# Side-chain swaps in a nanobody against an Endozoicomonas helix-turn-helix protein

A methionine set among lysines and arginines marked the binding site on the target, a helix-turn-helix domain-containing protein from Endozoicomonas. All structures and binding outcomes described here were predicted computationally, and none was measured in an experiment.

Target sequence: MDIEDLIIKGHLPSEVICTPKAFAQSLDISEHVVRHWMKQGLLPLFRIGRRVFINMLLLREQIAKGQNNIPLK

Starting nanobody: QVQLVESGGGLVQAGGSLRLSCAASGSLRSINSMGWYRQAPGKERELVAAIFSNGSTNYADSVKGRFTISRDNAKNTVYLQMNSLKPEDTAVYYCNFQDLYEDDDELLMEDYWGKGTPVTVSS

Predicted complex (target, then binder):
């Protein structure tokens, strides 16, 4: 069961971790763009085994502290 | 196959300094992080320091202010400058590279580990 399925079924809220696909859908952008951002170290990551997710909890903390711009390089 | 080779360990008196190096052989494509872990006898392996692709760093509380991680991306090499060494720093130090890559429609992370370089800090 992937993490997005857990969120849909109410098992794991999306405010903790997020798949690249779900994150892209929420922003109405390509999943390839999100994966590129992840590989460039522009988004905080969370790892389960070999699978990689976006650490939404850390991302919200960064935004709340005024880190409102992710530099695209 | 990627292989990591550590160097720079050894015996040093308390208060002294050492500089560890770890170079990767083979082809790495998308390094997420480079880092150092250590394991003292009878203890579990613990993170010492890591440097991420965006340049940010993470240090164990026990080494903050004394150790500095740095890298040379052109040489796929990570360094650990260890100053003000204490007997408690005695351990085998391992380098770790995390390769973040795509396989089909999945984003995956693979760990590579060195064989370790022993560091002994005498009182």
């Amino acid at each position: 069961m992937d993490i997005e399925d857990l969120i849909i079924k109410g098992h794991l809220p999306s405010e903790v971790i997020c798949t690249p696909k779900a994150f892209a859908q929420s922003l109405d952008i390509s999943e390839h763009v999100v994966r590129h951002w992840m590989k460039q170290g522009l988004l905080p990551l969370f790892r389960i085994g070999r699978r990689v997710f976006i650490n939404m909890l850390l991302l919200r903390e960064q935004i709340a502290k005024g880190q409102n711009n992710i530099p695209l390089k | 196959q990627v292989q990591l080779v550590e160097s720079g360990g050894g015996l040093v008196q308390a208060g002294g300094s050492l500089r560890l190096s770890c170079a990767a052989s083979g082809s790495l494509r998308s390094i997420n992080s480079m880092g150092w872990y250590r394991q003292a006898p009878g203890k579990e392996r613990e993170l010492v320091a890591a440097i991420f692709s965006n340049g940010s760093t993470n240090y164990a509380d026990s080494v903050k202010g004394r150790f500095t991680i740095s890298r040379d991306n052109a040489k796929n090499t990570v360094y650990l400058q260890m100053n003000s060494l204490k007997p408690e720093d005695t351990a085998v130090y391992y380098c770790n590279f995390q390769d973040l890559y795509e396989d089909d429609d999945e984003l995956l992370m693979e760990d590579y580990w060195g064989k370790g370089t022993p560091v002994t800090v005498s009182s």

Numbering is sequential along each chain and follows no antibody scheme. In the starting model, the binder's CDR3 lay across a target helix (Arg35, Met38, Lys39) and a neighboring stretch of strand and loop (Arg47, Arg50, Val52), while CDR2 reached target Gly41. Each design was made from, and compared with, the best one so far, called the reference.

## CDR3 and CDR2 around the target helix

The first swap, L107D, replaced a CDR3 leucine that rested against target Met38 and Lys39. Computed binding went up, and this design became the reference. Binder Asp107 formed a salt bridge with target Arg35, contacted Pro20 and made a backbone hydrogen bond with Val52, while binder Leu100 picked up target Met38. The acid probably suited the nearby positive charge better than leucine had.

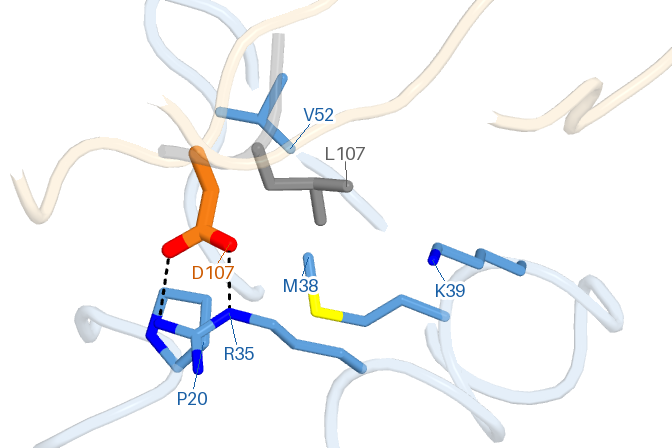
L107D with target Pro20, Arg35, Met38, Lys39 and Val52, showing the old side chain in gray, the new one in orange and target residues in blue. In every panel, a dashed line is a polar contact in that particular model; the text goes by what most predictions agree on, which may be fewer bonds.

F52K/D107L/L108G/M109T reversed that swap and altered binder Phe52, which grazed target Gln40 and Gly41, along with binder Leu108 and Met109, which together covered target Arg47, Arg50, Arg51 and Val52. The calculation strongly disfavored the combination. No reliable complex emerged, so the lost charge could not be separated from the lost hydrophobic surface as a cause.

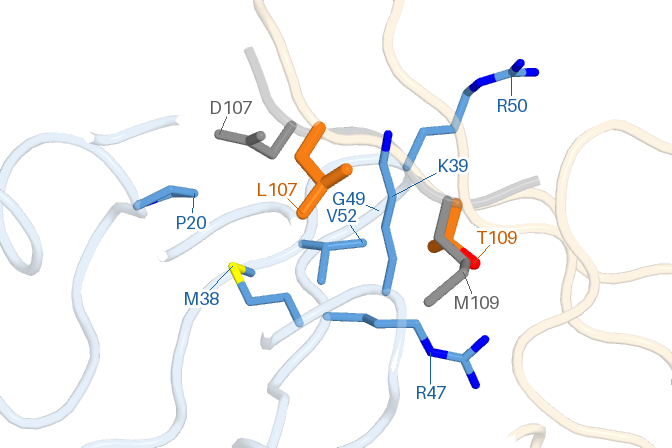
D107L and M109T amid target Pro20, Met38, Lys39, Arg47, Arg50 and Val52.

In S30F/N54Y/L100F/L108R, the outgoing binder residues had met, respectively, target Lys39 (faintly); Gln40; Met38, Lys39 and Val52; and Arg50 and Arg51. Computed binding went down. The binder could not be placed with confidence, though crowding by the aromatic rings or repulsion between arginines was plausible.

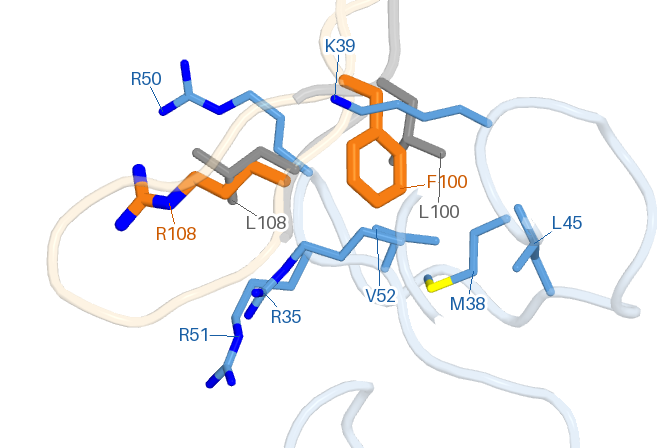
L100F and L108R near target Met38, Lys39, Arg50, Arg51 and Val52.

S56F put a ring on a CDR2 position that had no consistent contact with the target. Computed binding stayed about level, and the swap was not kept. Binder Phe56 reached target Leu42 and Pro71, but binder Ser53 lost its hydrogen bond to the target Lys39 backbone, which may have offset the gain.

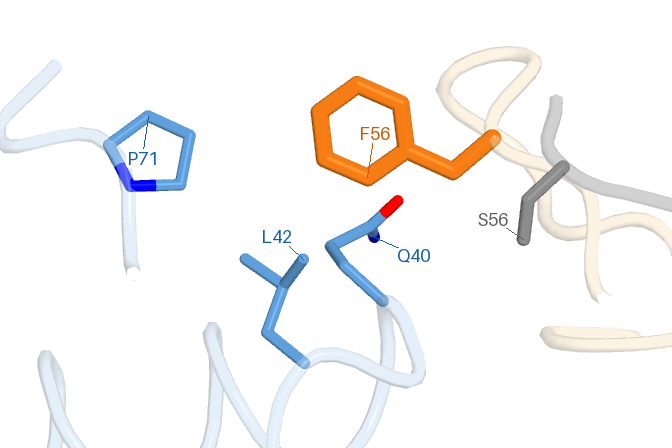
S56F beside target Gln40, Leu42 and Pro71.

D107A trimmed the binder aspartate that engaged target Pro20, Arg35 and Val52. This design was disfavored by the calculation. Alanine kept the backbone hydrogen bond to target Val52 but lost Pro20 and Arg35, suggesting that the acidic side chain contributed beyond the backbone pairing.

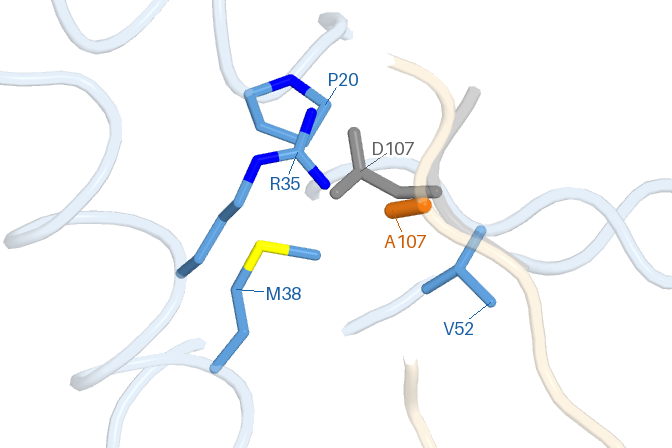
D107A with target Pro20, Arg35, Met38 and Val52.

Binder Ser53, hydrogen-bonded to the backbone of target Lys39, was enlarged in S53Y. The calculation showed no real preference, so serine stayed. The tyrosine leaned on target Gln40 instead, apparently trading a polar contact for packing of similar worth.

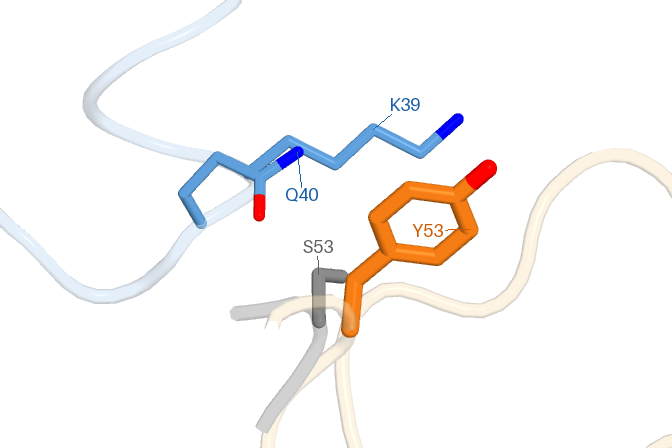
S53Y next to target Lys39 and Gln40.

L108I moved the branch point of the binder side chain lying along target Arg50 and Arg51. Computed binding was essentially unchanged, and the reference stood. Isoleucine met the same arginines, whose long, flexible side chains probably accommodated either shape.

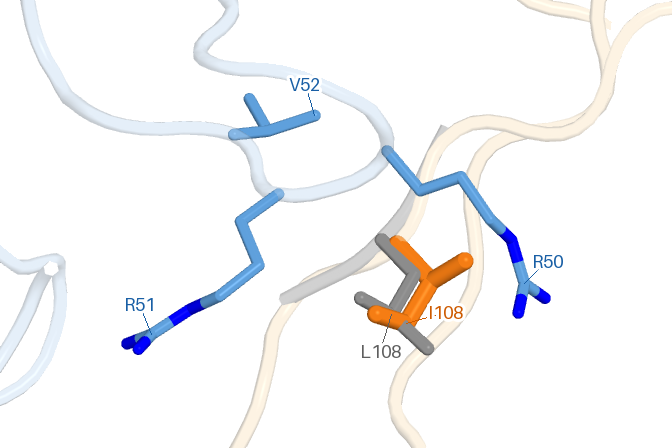
L108I against target Arg50, Arg51 and Val52.

## The flanks of the site

N32D/S56F/E102D/L108F spanned all three CDRs. Binder Asn32 had skimmed target Met38, Lys39 and Gly41, and binder Ser56 had no steady partner. Binder Glu102 had paired with target Arg35 close to the like-charged Glu31, and binder Leu108 had lain along target Arg50 and Arg51. The calculation favored the design, and all four swaps entered the reference.

Binder Asp32 now contacted target Lys39, binder Phe56 only brushed target Gln40, and binder Phe108 retained the arginines. Binder Asp102 stayed against target Arg35 without the salt bridge or the close approach to Glu31. Meanwhile, binder Asp105 paired with target Lys21 but itself drew near Glu31. A better overall arrangement of charges may have helped, although no single swap could be credited.

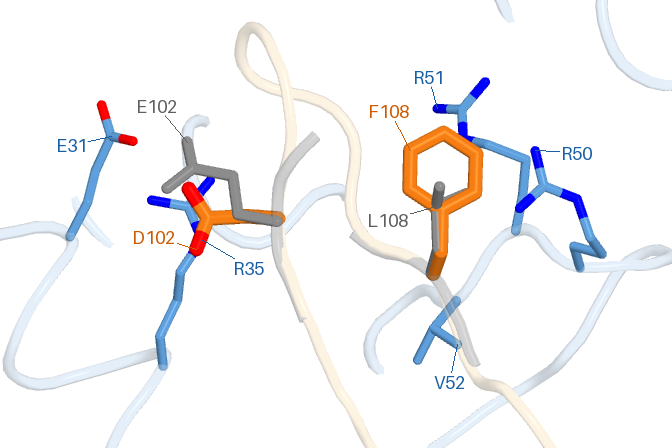
L108F and E102D with target Glu31, Arg35, Arg50 and Arg51.

N54G/Q98W removed a CDR2 side chain that touched and hydrogen-bonded to target Gln40, and enlarged a CDR3 residue that had no regular partner. Computed binding went up sharply, and both swaps were carried forward. Binder Gly54 kept a backbone hydrogen bond to target Gln40, and binder Trp98 settled against target Leu45. Target Lys39 gained a salt bridge from binder Asp32 and a hydrogen bond from the binder Leu100 backbone, although some packing on target Arg35 and Val52 was lost. The new hydrophobic contact, a turn eased by glycine, or both could have been responsible.

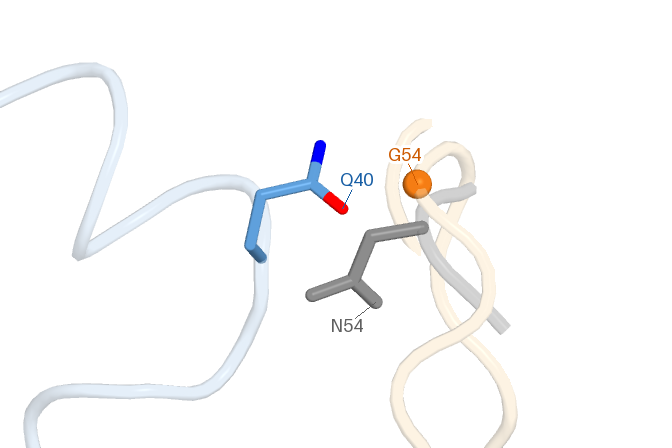
N54G beside target Gln40.

## The helix end and adjoining loop

L100I exchanged one isomer for another where the binder nestled against target Met38 and Lys39. Computed binding went down steeply. Isoleucine preserved the local contacts, but the salt bridges from binder Asp32 to target Lys39 and from binder Asp105 to target Lys21 disappeared. Branching nearer the backbone may have displaced the surrounding loops.

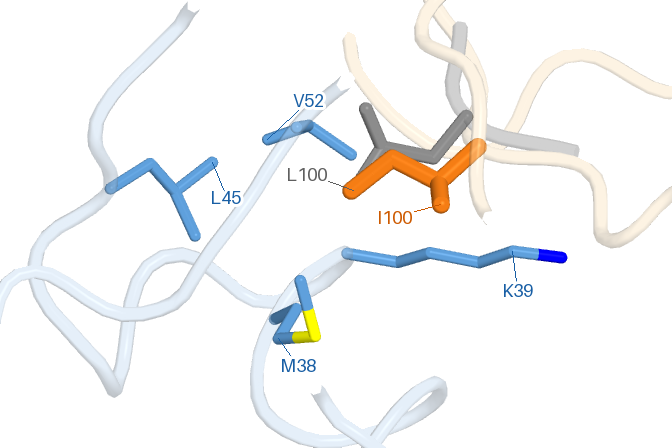
L100I among target Met38, Lys39, Leu45 and Val52.

By this stage binder Phe56 lay against target Gln40, Leu42 and Pro71, and F56P replaced it with proline. The design was heavily disfavored by the calculation. Proline scarcely reached target Gln40, the binder shifted, and its Tyr101 lost a hydrogen bond to target Arg50. Since serine and phenylalanine had earlier performed alike here, proline's backbone constraint may have mattered as much as the missing aromatic ring.

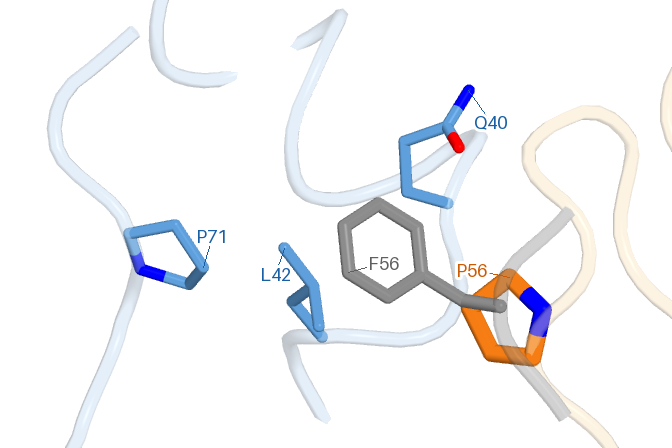
F56P with target Gln40, Leu42 and Pro71.

F52L shrank the CDR2 residue covering target Gln40 and Gly41. A large drop in computed binding followed. Leucine retained only target Gly41, binder Ser53 and Gly54 lost their hydrogen bonds to target Gln40, and binder Asp32 lost its salt bridge. The ring seemed to have held CDR2 in register.

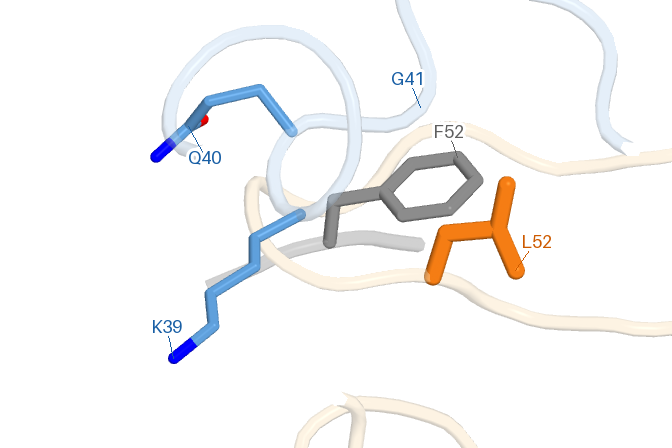
F52L over target Lys39, Gln40 and Gly41.

F52E/D107L put an acid in place of that same ring and removed the binder aspartate contacting target Pro20, Arg35 and Val52. The calculation disfavored it by a wide margin and yielded no trustworthy arrangement. Earlier single swaps suggested that both positions were sensitive, but their shares of this loss were unknown.

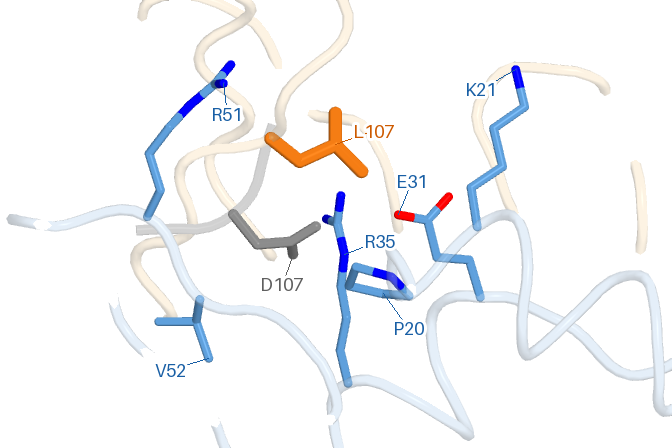
D107L near target Pro20, Lys21, Glu31, Arg35 and Val52.

With L100P, proline took the place of the binder leucine that sat against target Met38 and hydrogen-bonded through its backbone to Lys39. Computed binding fell far below the reference. The complex was too uncertain to read contacts from, but proline probably distorted CDR3 while also offering less hydrophobic surface.

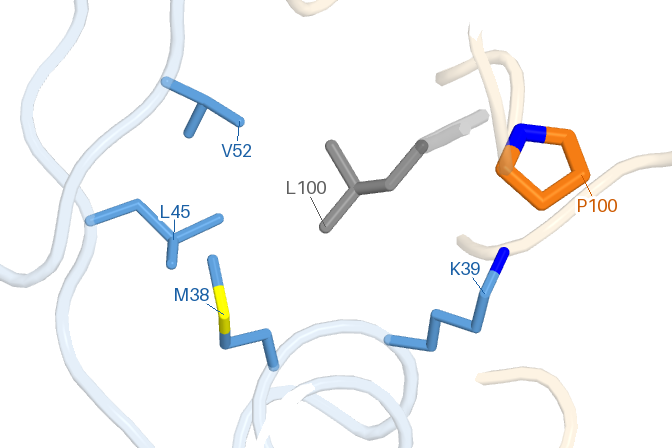
L100P overlaid on the reference pose, with target Met38, Lys39, Leu45 and Val52.

## The strand arginines and the CDR2 contact

M109Y changed the binder methionine that lay along target Arg47 and paired backbone to backbone with Arg50. It was strongly disfavored by the calculation. No dependable binding mode was found; a rigid, polar-tipped ring may have fitted poorly where a flexible chain had been.

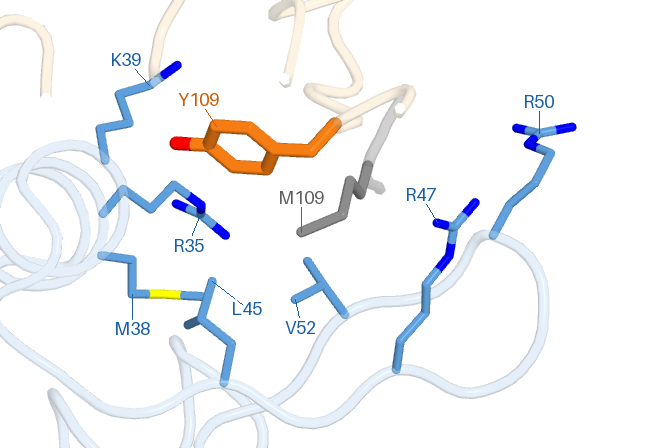
M109Y superimposed on the reference pose, near target Leu45, Arg47, Arg50 and Val52.

F52W/S53D/G54R/Y101V altered three CDR2 residues gathered around target Gln40, plus the CDR3 tyrosine hydrogen-bonded to target Arg50. Computed binding went down greatly. Binder Trp52 and Arg54 still touched target Gln40, but binder Asp53 and Val101 found no steady partners. The nanobody shifted, parting its Phe56 from target Gln40 and Leu42 and its Trp98 from target Leu45. Added bulk and lost hydrogen bonds could both have contributed.

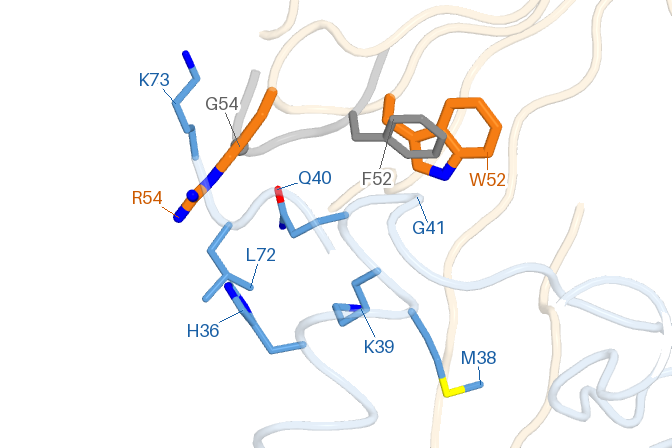
F52W and G54R with target Met38, Lys39, Gln40 and Gly41.

M109W placed a tryptophan at the binder position adjoining target Arg47 and Arg50. The calculation disfavored this swap severely. Tryptophan kept those contacts and added target Val52, yet binder Asp32 lost its salt bridge, and binder Phe56 and Trp98 left target Gln40 and Leu45, respectively. As with tyrosine, a large ring seemed hard to accommodate without disturbing the wider interface.

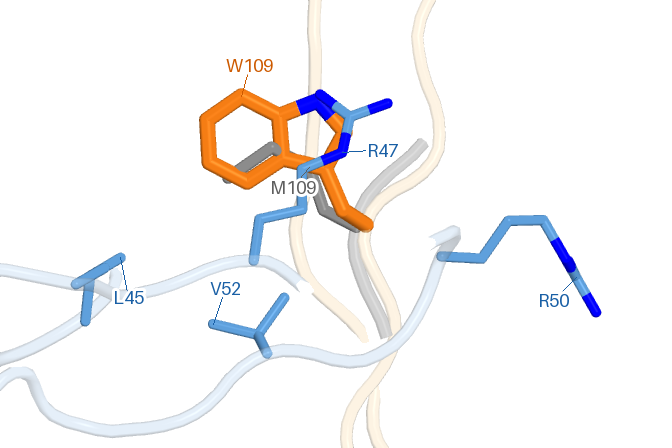
M109W among target Leu45, Arg47, Arg50 and Val52.

G54Q/Y101L/D107R/D111N replaced binder residues that hydrogen-bonded to target Gln40 and Arg50 and formed salt bridges with target Arg35 and Arg47. Computed binding dropped sharply, and the binder's position was left unresolved. Removing acids and adding an arginine opposite so basic a surface was a likely cause, though the swaps were not separated.

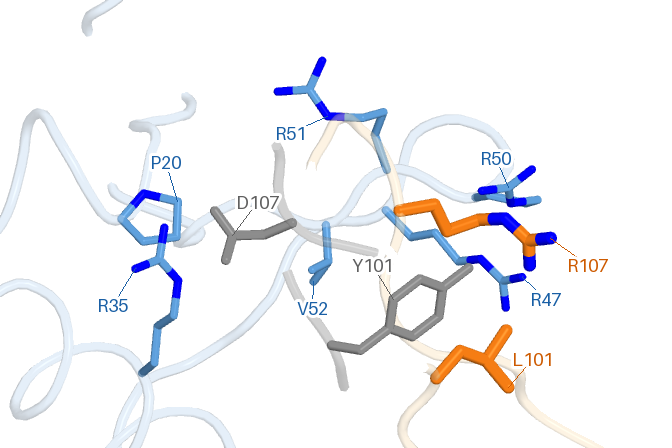
D107R and Y101L laid onto the reference pose, with target Pro20, Arg35, Arg47 and Arg50.

In F52G/L100D/E106L/F108Y, the outgoing binder residues had, in order, covered target Gln40 and Gly41, rested on Met38 and Lys39, formed a salt bridge with Arg51, and lain along Arg50 and Arg51. The design was deeply disfavored by the calculation. The nanobody docked differently, with its Gly52, Asp100 and Leu106 making only glancing contacts and its Tyr108 retaining just target Arg51. Losing hydrophobic anchors together with a charge pair probably undid the earlier arrangement.

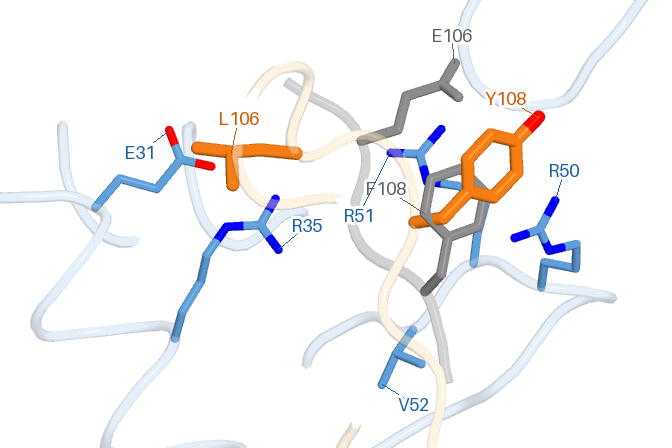
F108Y and E106L with target Glu31, Arg35, Arg50 and Arg51.

## The interface as a whole

The best design overall was N32D/N54G/S56F/Q98W/E102D/L107D/L108F. Its computed binding was far above that of the starting nanobody, and its interface was predicted with confidence.

Final nanobody: QVQLVESGGGLVQAGGSLRLSCAASGSLRSIDSMGWYRQAPGKERELVAAIFSGGFTNYADSVKGRFTISRDNAKNTVYLQMNSLKPEDTAVYYCNFWDLYDDDDEDFMEDYWGKGTPVTVSS

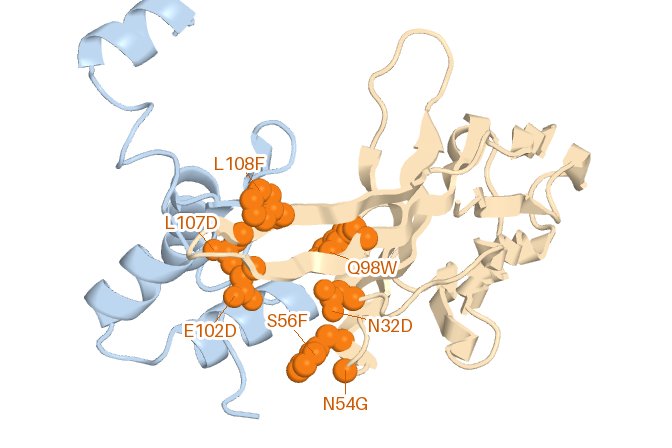
The whole final complex, with the target in pale blue, the binder in pale orange and side chains that differ from the start as orange spheres.

The predictions favored an acidic binder for this basic site. The clearest case was binder Asp107, facing target Arg35, which outperformed both leucine and alanine. Binder Asp32, Asp105, Glu106 and Asp111 paired with target Lys39, Lys21, Arg51 and Arg47, respectively, though none was tested alone. Backbone hydrogen bonds from binder positions 107 and 109 tied CDR3 to target Val52 and Arg50.

Among these charges, the calculation preferred closely fitted hydrophobic side chains: binder Leu100 on target Met38 and Lys39, binder Met109 along target Arg47, and binder Phe52 over target Gln40 and Gly41. Binder Gly54 and Trp98 were favored as a pair, the latter reaching target Leu45. Binder positions 53, 56 and 108 each tolerated a swap in an earlier reference.

The changes to avoid, according to the predictions, were proline at binder positions 56 or 100, large rings at 109, and loss of the acid at 107. Even the conservative swaps L100I and F52L were costly in the calculation, so at those anchors shape appeared to matter as well as hydrophobicity.